The target is the PH domain-containing protein DDB_G0287875 of Dictyostelium discoideum, or possibly one domain of it. The site lies mostly on β-strands, with a few loop residues, and the binder is a 119-residue nanobody.

Target sequence: SKGKSGWLLRKRPGRYDKLYSVSKADKYLRLYENEDTDNDPLYELSLENSIIELKQDLHLQLTLGNSERYIFTHESESEIVSWAQELQATMN

Starting nanobody: AVQLQASGGGFVQPGGSLRLSCAASGFTFKSYEMGWFRQAPGKEREFVSTISSSGSDIDYADSVKGRFTISRDNSKNTVYLQMNSLRAEDTATYYCARWDYRGDAFDIWGQGTQVTVSS

The two are predicted to dock like this:
Amino acid sequence: SKGKSGWLLRKRPGRYDKLYSVSKADKYLRLYENEDTDNDPLYELSLENSIIELKQDLHLQLTLGNSERYIFTHESESEIVSWAQELQATMN
Amino acid sequence: AVQLQASGGGFVQPGGSLRLSCAASGFTFKSYEMGWFRQAPGKEREFVSTISSSGSDIDYADSVKGRFTISRDNSKNTVYLQMNSLRAEDTATYYCARWDYRGDAFDIWGQGTQVTVSS
Repeated sequence: SKGKSGWLLRKRPGRYDKLYSVSKADKYLRLYENEDTDNDPLYELSLENSIIELKQDLHLQLTLGNSERYIFTHESESEIVSWAQELQATMN
Repeated sequence: AVQLQASGGGFVQPGGSLRLSCAASGFTFKSYEMGWFRQAPGKEREFVSTISSSGSDIDYADSVKGRFTISRDNSKNTVYLQMNSLRAEDTATYYCARWDYRGDAFDIWGQGTQVTVSS
């Protein structure tokens, strides 16, 4: 696949923030407030030199090339697995 | 060894300012969200502020909003708390801590630094 879009839950102290997430062939993961991707994303995360790890608790840990870290999950196991696969494929 | 060392506390009059620092060692500081907490004698430890690994996402307790500013310098492995317009009720031992997403808890704590606001 050359991209994926969908909701992810970002883990923060004491909460999850729901973000509409878009991955494209340009090797960025963009995180939006909602599905209206014509607006600017809240975050643009470069996947260059990043490390993507799907942990045993089904949290996806994304460590960027500058060592900043983001933690994601999803209510569906198959969905978070699919996101891990997509992001890894985008980096390859 | 993983360590957090808080410093910068002291005695200050109401309305004054202090800047706290928390130096981290023994772990990849810039990958972790960090927080400040405080505890006054006879009270439970309370949340003050958190800052994400990039510094882009910040939370404050309502009691300190507009007066305190958390920041971080990832090149120096240090998190800061700028405290302005200090009040007697801000008197406490201030602690910095590292957040661990597993368990949603702060797992490493500094020794603390005392802030005393008094006339």

Residues are numbered sequentially along each chain, not by an antibody scheme. All structures and binding effects here are computed, not measured. Each mutant is compared with the baseline, the best design so far.

We begin with Asp59→Tyr in CDR2 and Arg102→Tyr in CDR3. Asp59 forms salt bridges with target Arg12 and Arg15, while Arg102 only grazes target Asp57. As a result of these mutations, predicted affinity falls sharply. Tyr59 still contacts both arginines, and Tyr102 reaches target Lys55, Gln61 and Ile71. The lost charge pairing is the likely cost, though neither mutation is tested alone.

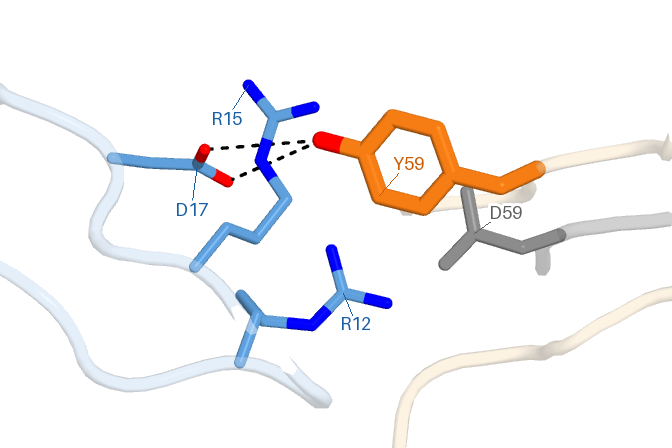
Asp59→Tyr, with the old side chain gray, the new one orange, and target Arg12, Arg15 and Asp17 blue. Each close-up shows one of several predicted models, with close polar atoms joined by dashes; the text counts only contacts that most of the models share.

Next come Lys30→Ser in CDR1 and Ser56→Tyr in CDR2. Lys30 rests against target Asn66 and Ser67, and Ser56 brushes target Tyr43. If both are applied, binding is predicted to go up, and this mutant becomes the baseline. Ser30 only skims the target and Tyr56 finds no steady partner, so the contacts do not explain the gain.

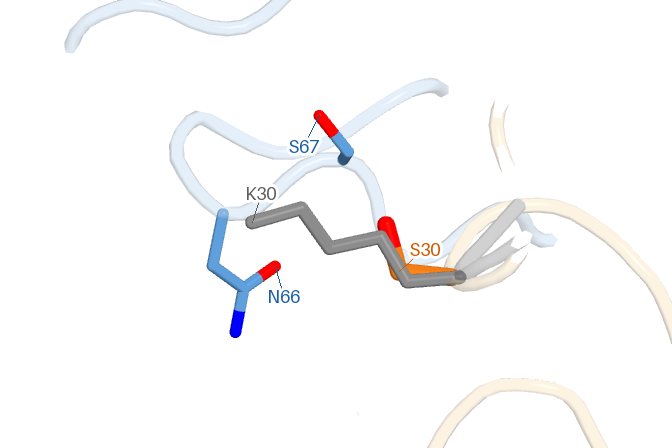
Lys30→Ser beside target Asn66 and Ser67.

Glu33→Gln in CDR1 is paired with Tyr56→Arg. Glu33 forms a salt bridge with target Arg12 and touches Pro13, whereas Tyr56 has no lasting contact. Against the baseline, this mutant ranks slightly lower for predicted binding. Gln33 hydrogen-bonds to target Arg12 and the Lys11 backbone, and Arg56 lies against target Tyr43. Here the new contacts may not quite repay the lost salt bridge.

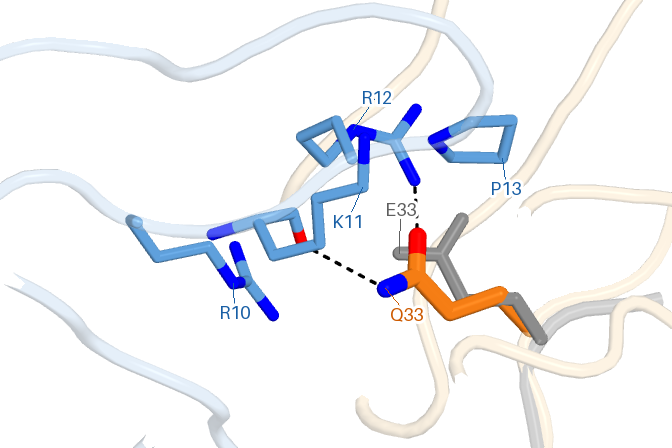
Glu33→Gln with target Arg10, Lys11, Arg12 and Pro13.

Within CDR2, the next mutant combines Thr50→Ala, Ser52→Asp and Tyr56→Arg. Thr50 sits against target Pro13, Ser52 grazes target Arg10 and Arg12, and Tyr56 is unengaged. With these mutations, the modelled binder holds the target slightly more firmly, and all three are carried forward. Asp52 forms a salt bridge with target Arg10 and takes over a hydrogen bond to target Tyr43 from binder Asp57. Arg56 contacts target Tyr43 and the Leu42 backbone, while Ala50 lets go of the proline. The new charge pair plausibly helps, but its share is not isolated.

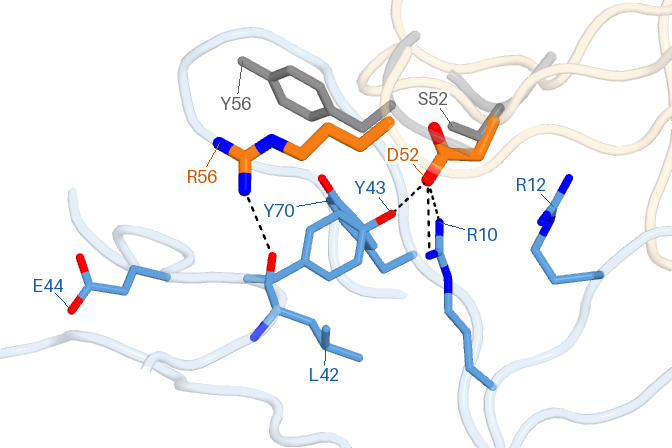
Ser52→Asp and Tyr56→Arg near target Arg10, Arg12, Leu42 and Tyr43.

Trp99→Val alters a CDR3 residue that lies across target Lys11, Arg12 and Pro13. The binder is expected to bind far less tightly. Val99 reaches only the proline, which suggests that a small branched side chain cannot cover this surface as a broad ring does.

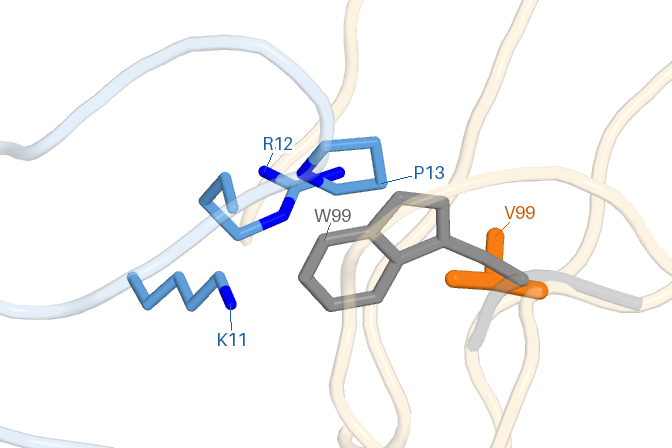
Trp99→Val against target Lys11, Arg12 and Pro13.

Ala50→Ser adds a hydroxyl to a residue that hardly reaches target Arg12. With it in place, the binder appears to match the baseline in predicted binding, and alanine stays. Ser50 makes the same marginal contact, so the hydroxyl seems to add little.

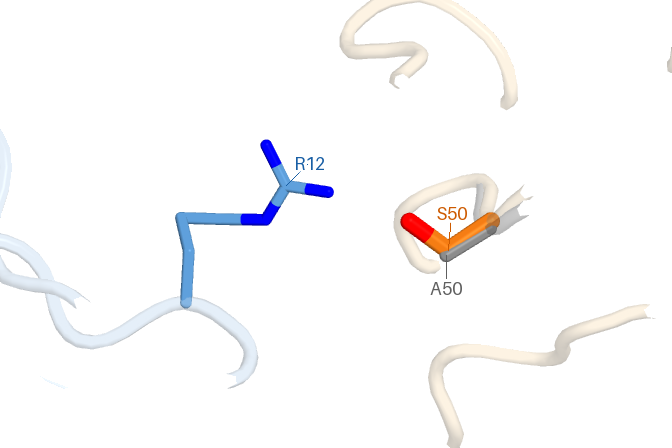
Ala50→Ser beside target Arg12.

Now consider Ala50→Thr, Trp99→Tyr and Tyr101→Trp. Ala50 grazes target Arg12, Trp99 covers target Lys11 through Pro13, and Tyr101, also in CDR3, leans on target His59 and Ile71. Predicted affinity holds about steady, leaving the baseline unchanged. Trp101 adds packing against target Lys55 and a hydrogen bond to Gln61, while Tyr99 gives up target Lys11. The gains and losses may cancel.

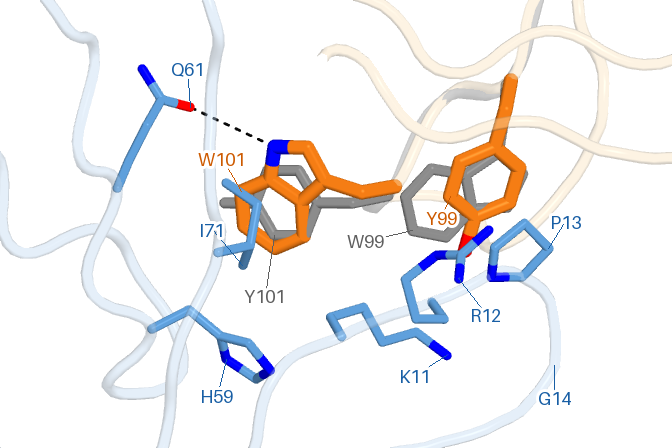
Trp99→Tyr and Tyr101→Trp with target Lys11, Arg12, Pro13, His59, Gln61 and Ile71.

Lys65→Glu reverses the charge of a framework residue with no stable target contact. If it is applied, computed binding stays essentially flat, and the mutation is not kept. Glu65 is equally unengaged, which probably explains why.

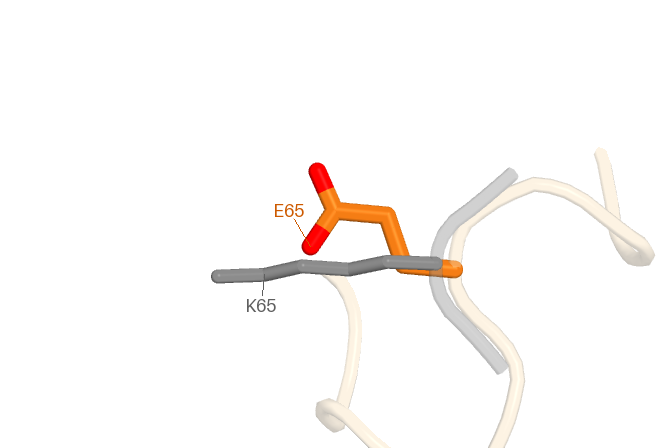
Lys65→Glu, with no target residue near enough to draw.

Tyr32→Leu in CDR1 comes with Ile51→Tyr and Ile58→Glu in CDR2. Tyr32 brushes target Arg69, Ile51 brushes target Arg12, and Ile58 has no steady partner. Benchmarked against the baseline, this mutant ranks far lower for predicted binding. It cannot be placed on the target with confidence, so there are no new contacts to interpret. The original residues may help shape the binding loops, but that is conjecture.

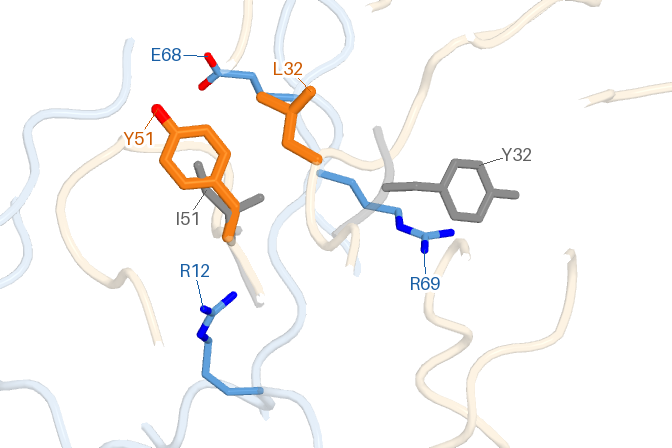
Tyr32→Leu and Ile51→Tyr with target Arg12, Glu68 and Arg69.

Another mutant joins Glu33→Gln to Ala50→Thr, Trp99→Tyr and Tyr101→Trp. In the baseline, Glu33 pairs with target Arg12, Ala50 grazes it, Trp99 covers target Lys11 through Pro13, and Tyr101 meets target His59 and Ile71. With all four, the binder is predicted to hold the target slightly more firmly, and it becomes the baseline. Gln33 hydrogen-bonds to target Arg12 and the Lys11 backbone, Thr50 returns to target Pro13, and the two rings repeat their earlier contacts. The other three mutations were neutral together, so Gln33 seems to tip the balance. Its earlier showing alongside Tyr56→Arg suggests that the benefit depends on its neighbours.

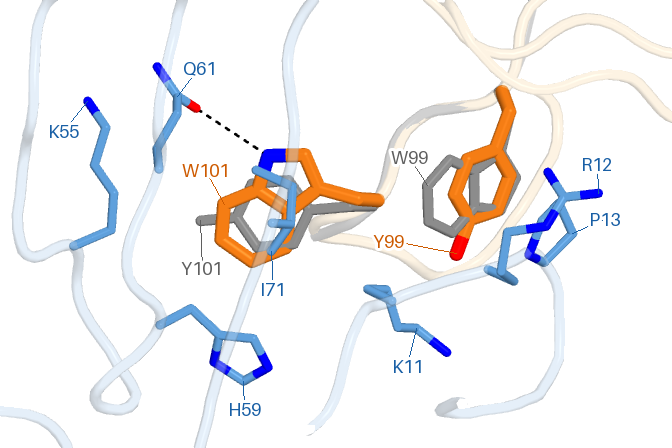
Trp99→Tyr and Tyr101→Trp among target Arg12, Pro13, Lys55, His59, Gln61 and Ile71.

Thr50→Asp is then combined with Asp100→Glu and Gly103→Asp in CDR3. Of the old residues, only Thr50 steadily touches the target, at Pro13. The binder is expected to bind about as tightly, so the baseline stands. Asp50 trades that packing for a salt bridge with target Arg12, perhaps an even exchange, and the other two remain unengaged.

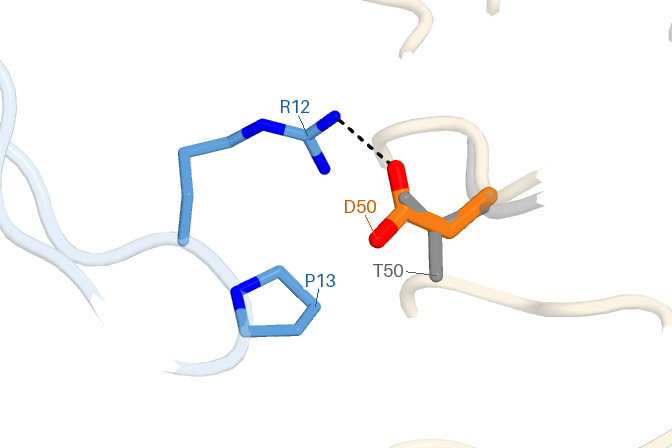
Thr50→Asp beside target Arg12 and Pro13.

Gly103→Asp is also tried alone, again replacing a residue without a steady partner. The modelled binder appears to match the baseline, and glycine stays. Asp103 makes no lasting contact either, so extra negative charge seems of little use unless it reaches a partner.

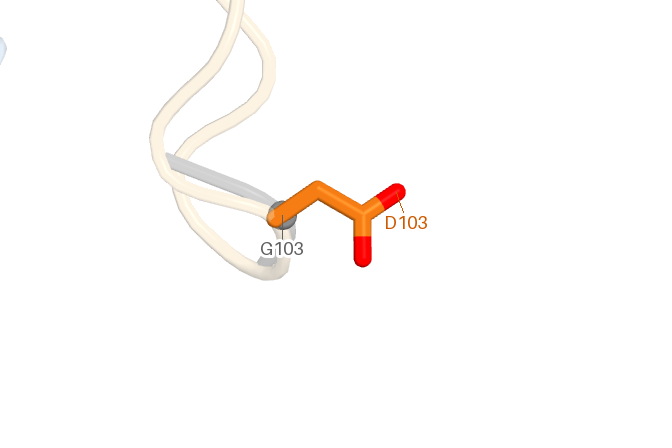
Gly103→Asp, with no target residue within drawing range.

Gln33→Glu and Arg56→Trp come next. Gln33 hydrogen-bonds to target Arg12 and the Lys11 backbone, and Arg56 rests on target Tyr43. As a result of the pair, predicted affinity decreases slightly. Glu33 regains its salt bridge but loses the backbone bond, while Trp56 keeps the tyrosine contact. This fits a mild preference for glutamine in this background, although Trp56 could also be responsible.

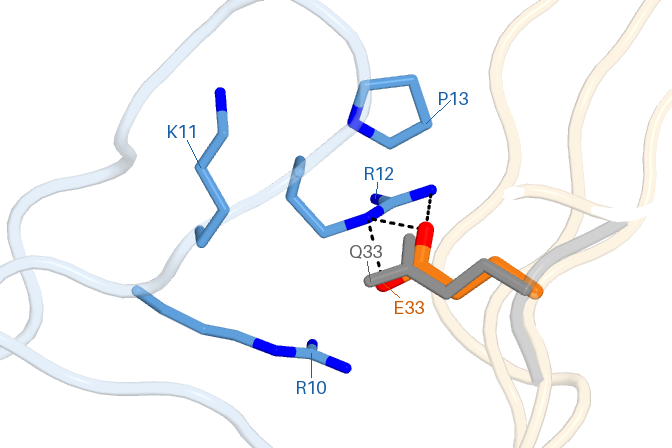
Gln33→Glu with target Arg10, Lys11, Arg12 and Pro13.

Tyr99→Trp and Trp101→Tyr restore the original rings, accompanied by Gly103→Asp. Tyr99 lies on target Arg12 and Pro13, Trp101 contacts target Lys55, His59, Gln61 and Ile71, and Gly103 is unengaged. If these are applied, predicted binding stays roughly level, and the baseline is retained. Trp99 recovers target Lys11 while Tyr101 loses target Lys55 and Gln61, again suggesting an even trade.

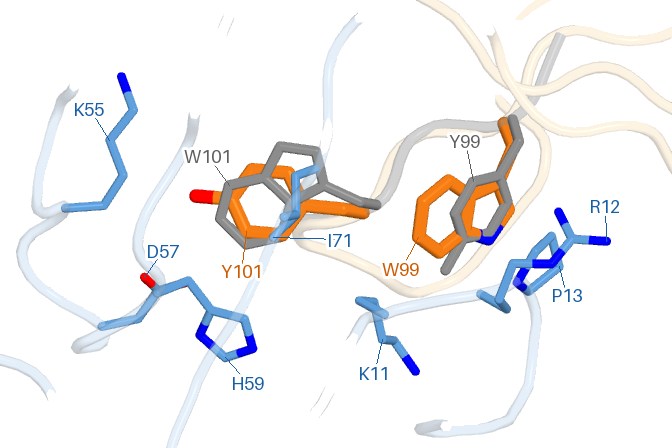
Tyr99→Trp and Trp101→Tyr with target Lys11, Arg12, Pro13, Lys55, His59 and Ile71.

The best design overall therefore carries Lys30→Ser, Glu33→Gln, Ser52→Asp, Ser56→Arg, Trp99→Tyr and Tyr101→Trp. It is predicted to bind far better than the starting nanobody, with a confidently modelled interface.

Final nanobody: AVQLQASGGGFVQPGGSLRLSCAASGFTFSSYQMGWFRQAPGKEREFVSTIDSSGRDIDYADSVKGRFTISRDNSKNTVYLQMNSLRAEDTATYYCARYDWRGDAFDIWGQGTQVTVSS

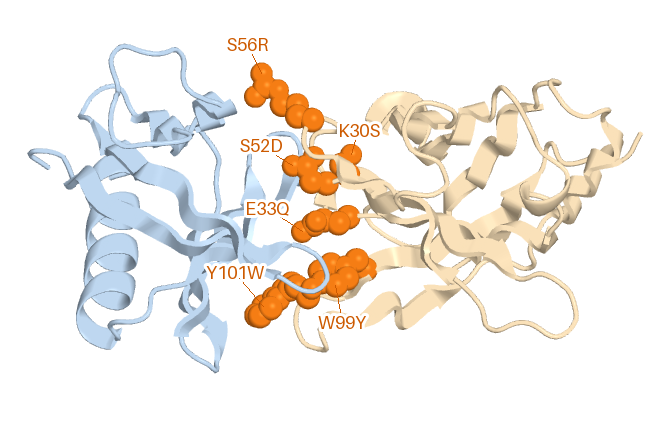
The final complex, with the target pale blue, the binder pale orange and the side chains that differ from the start as orange spheres.

The predictions favor a binder that meets target Arg10, Lys11, Arg12 and Arg15 with well-placed acids, here Asp52, Asp57, Asp59 and Asp104. They also favor aromatic rings at binder position 99, over target Arg12 and Pro13, and at 101, against target His59 and Ile71, with tyrosine and tryptophan serving in either order. More tentatively, they support Gln33 for reaching the target backbone, and Ser30 and Arg56, neither of which is tested alone. Binder position 50 tolerates several small side chains, and added acids at 65 or 103 bring no predicted gain. Avoid shrinking residue 99, and be wary of removing Asp59 or replacing Tyr32, Ile51 and Ile58 together, however little those three touch the target.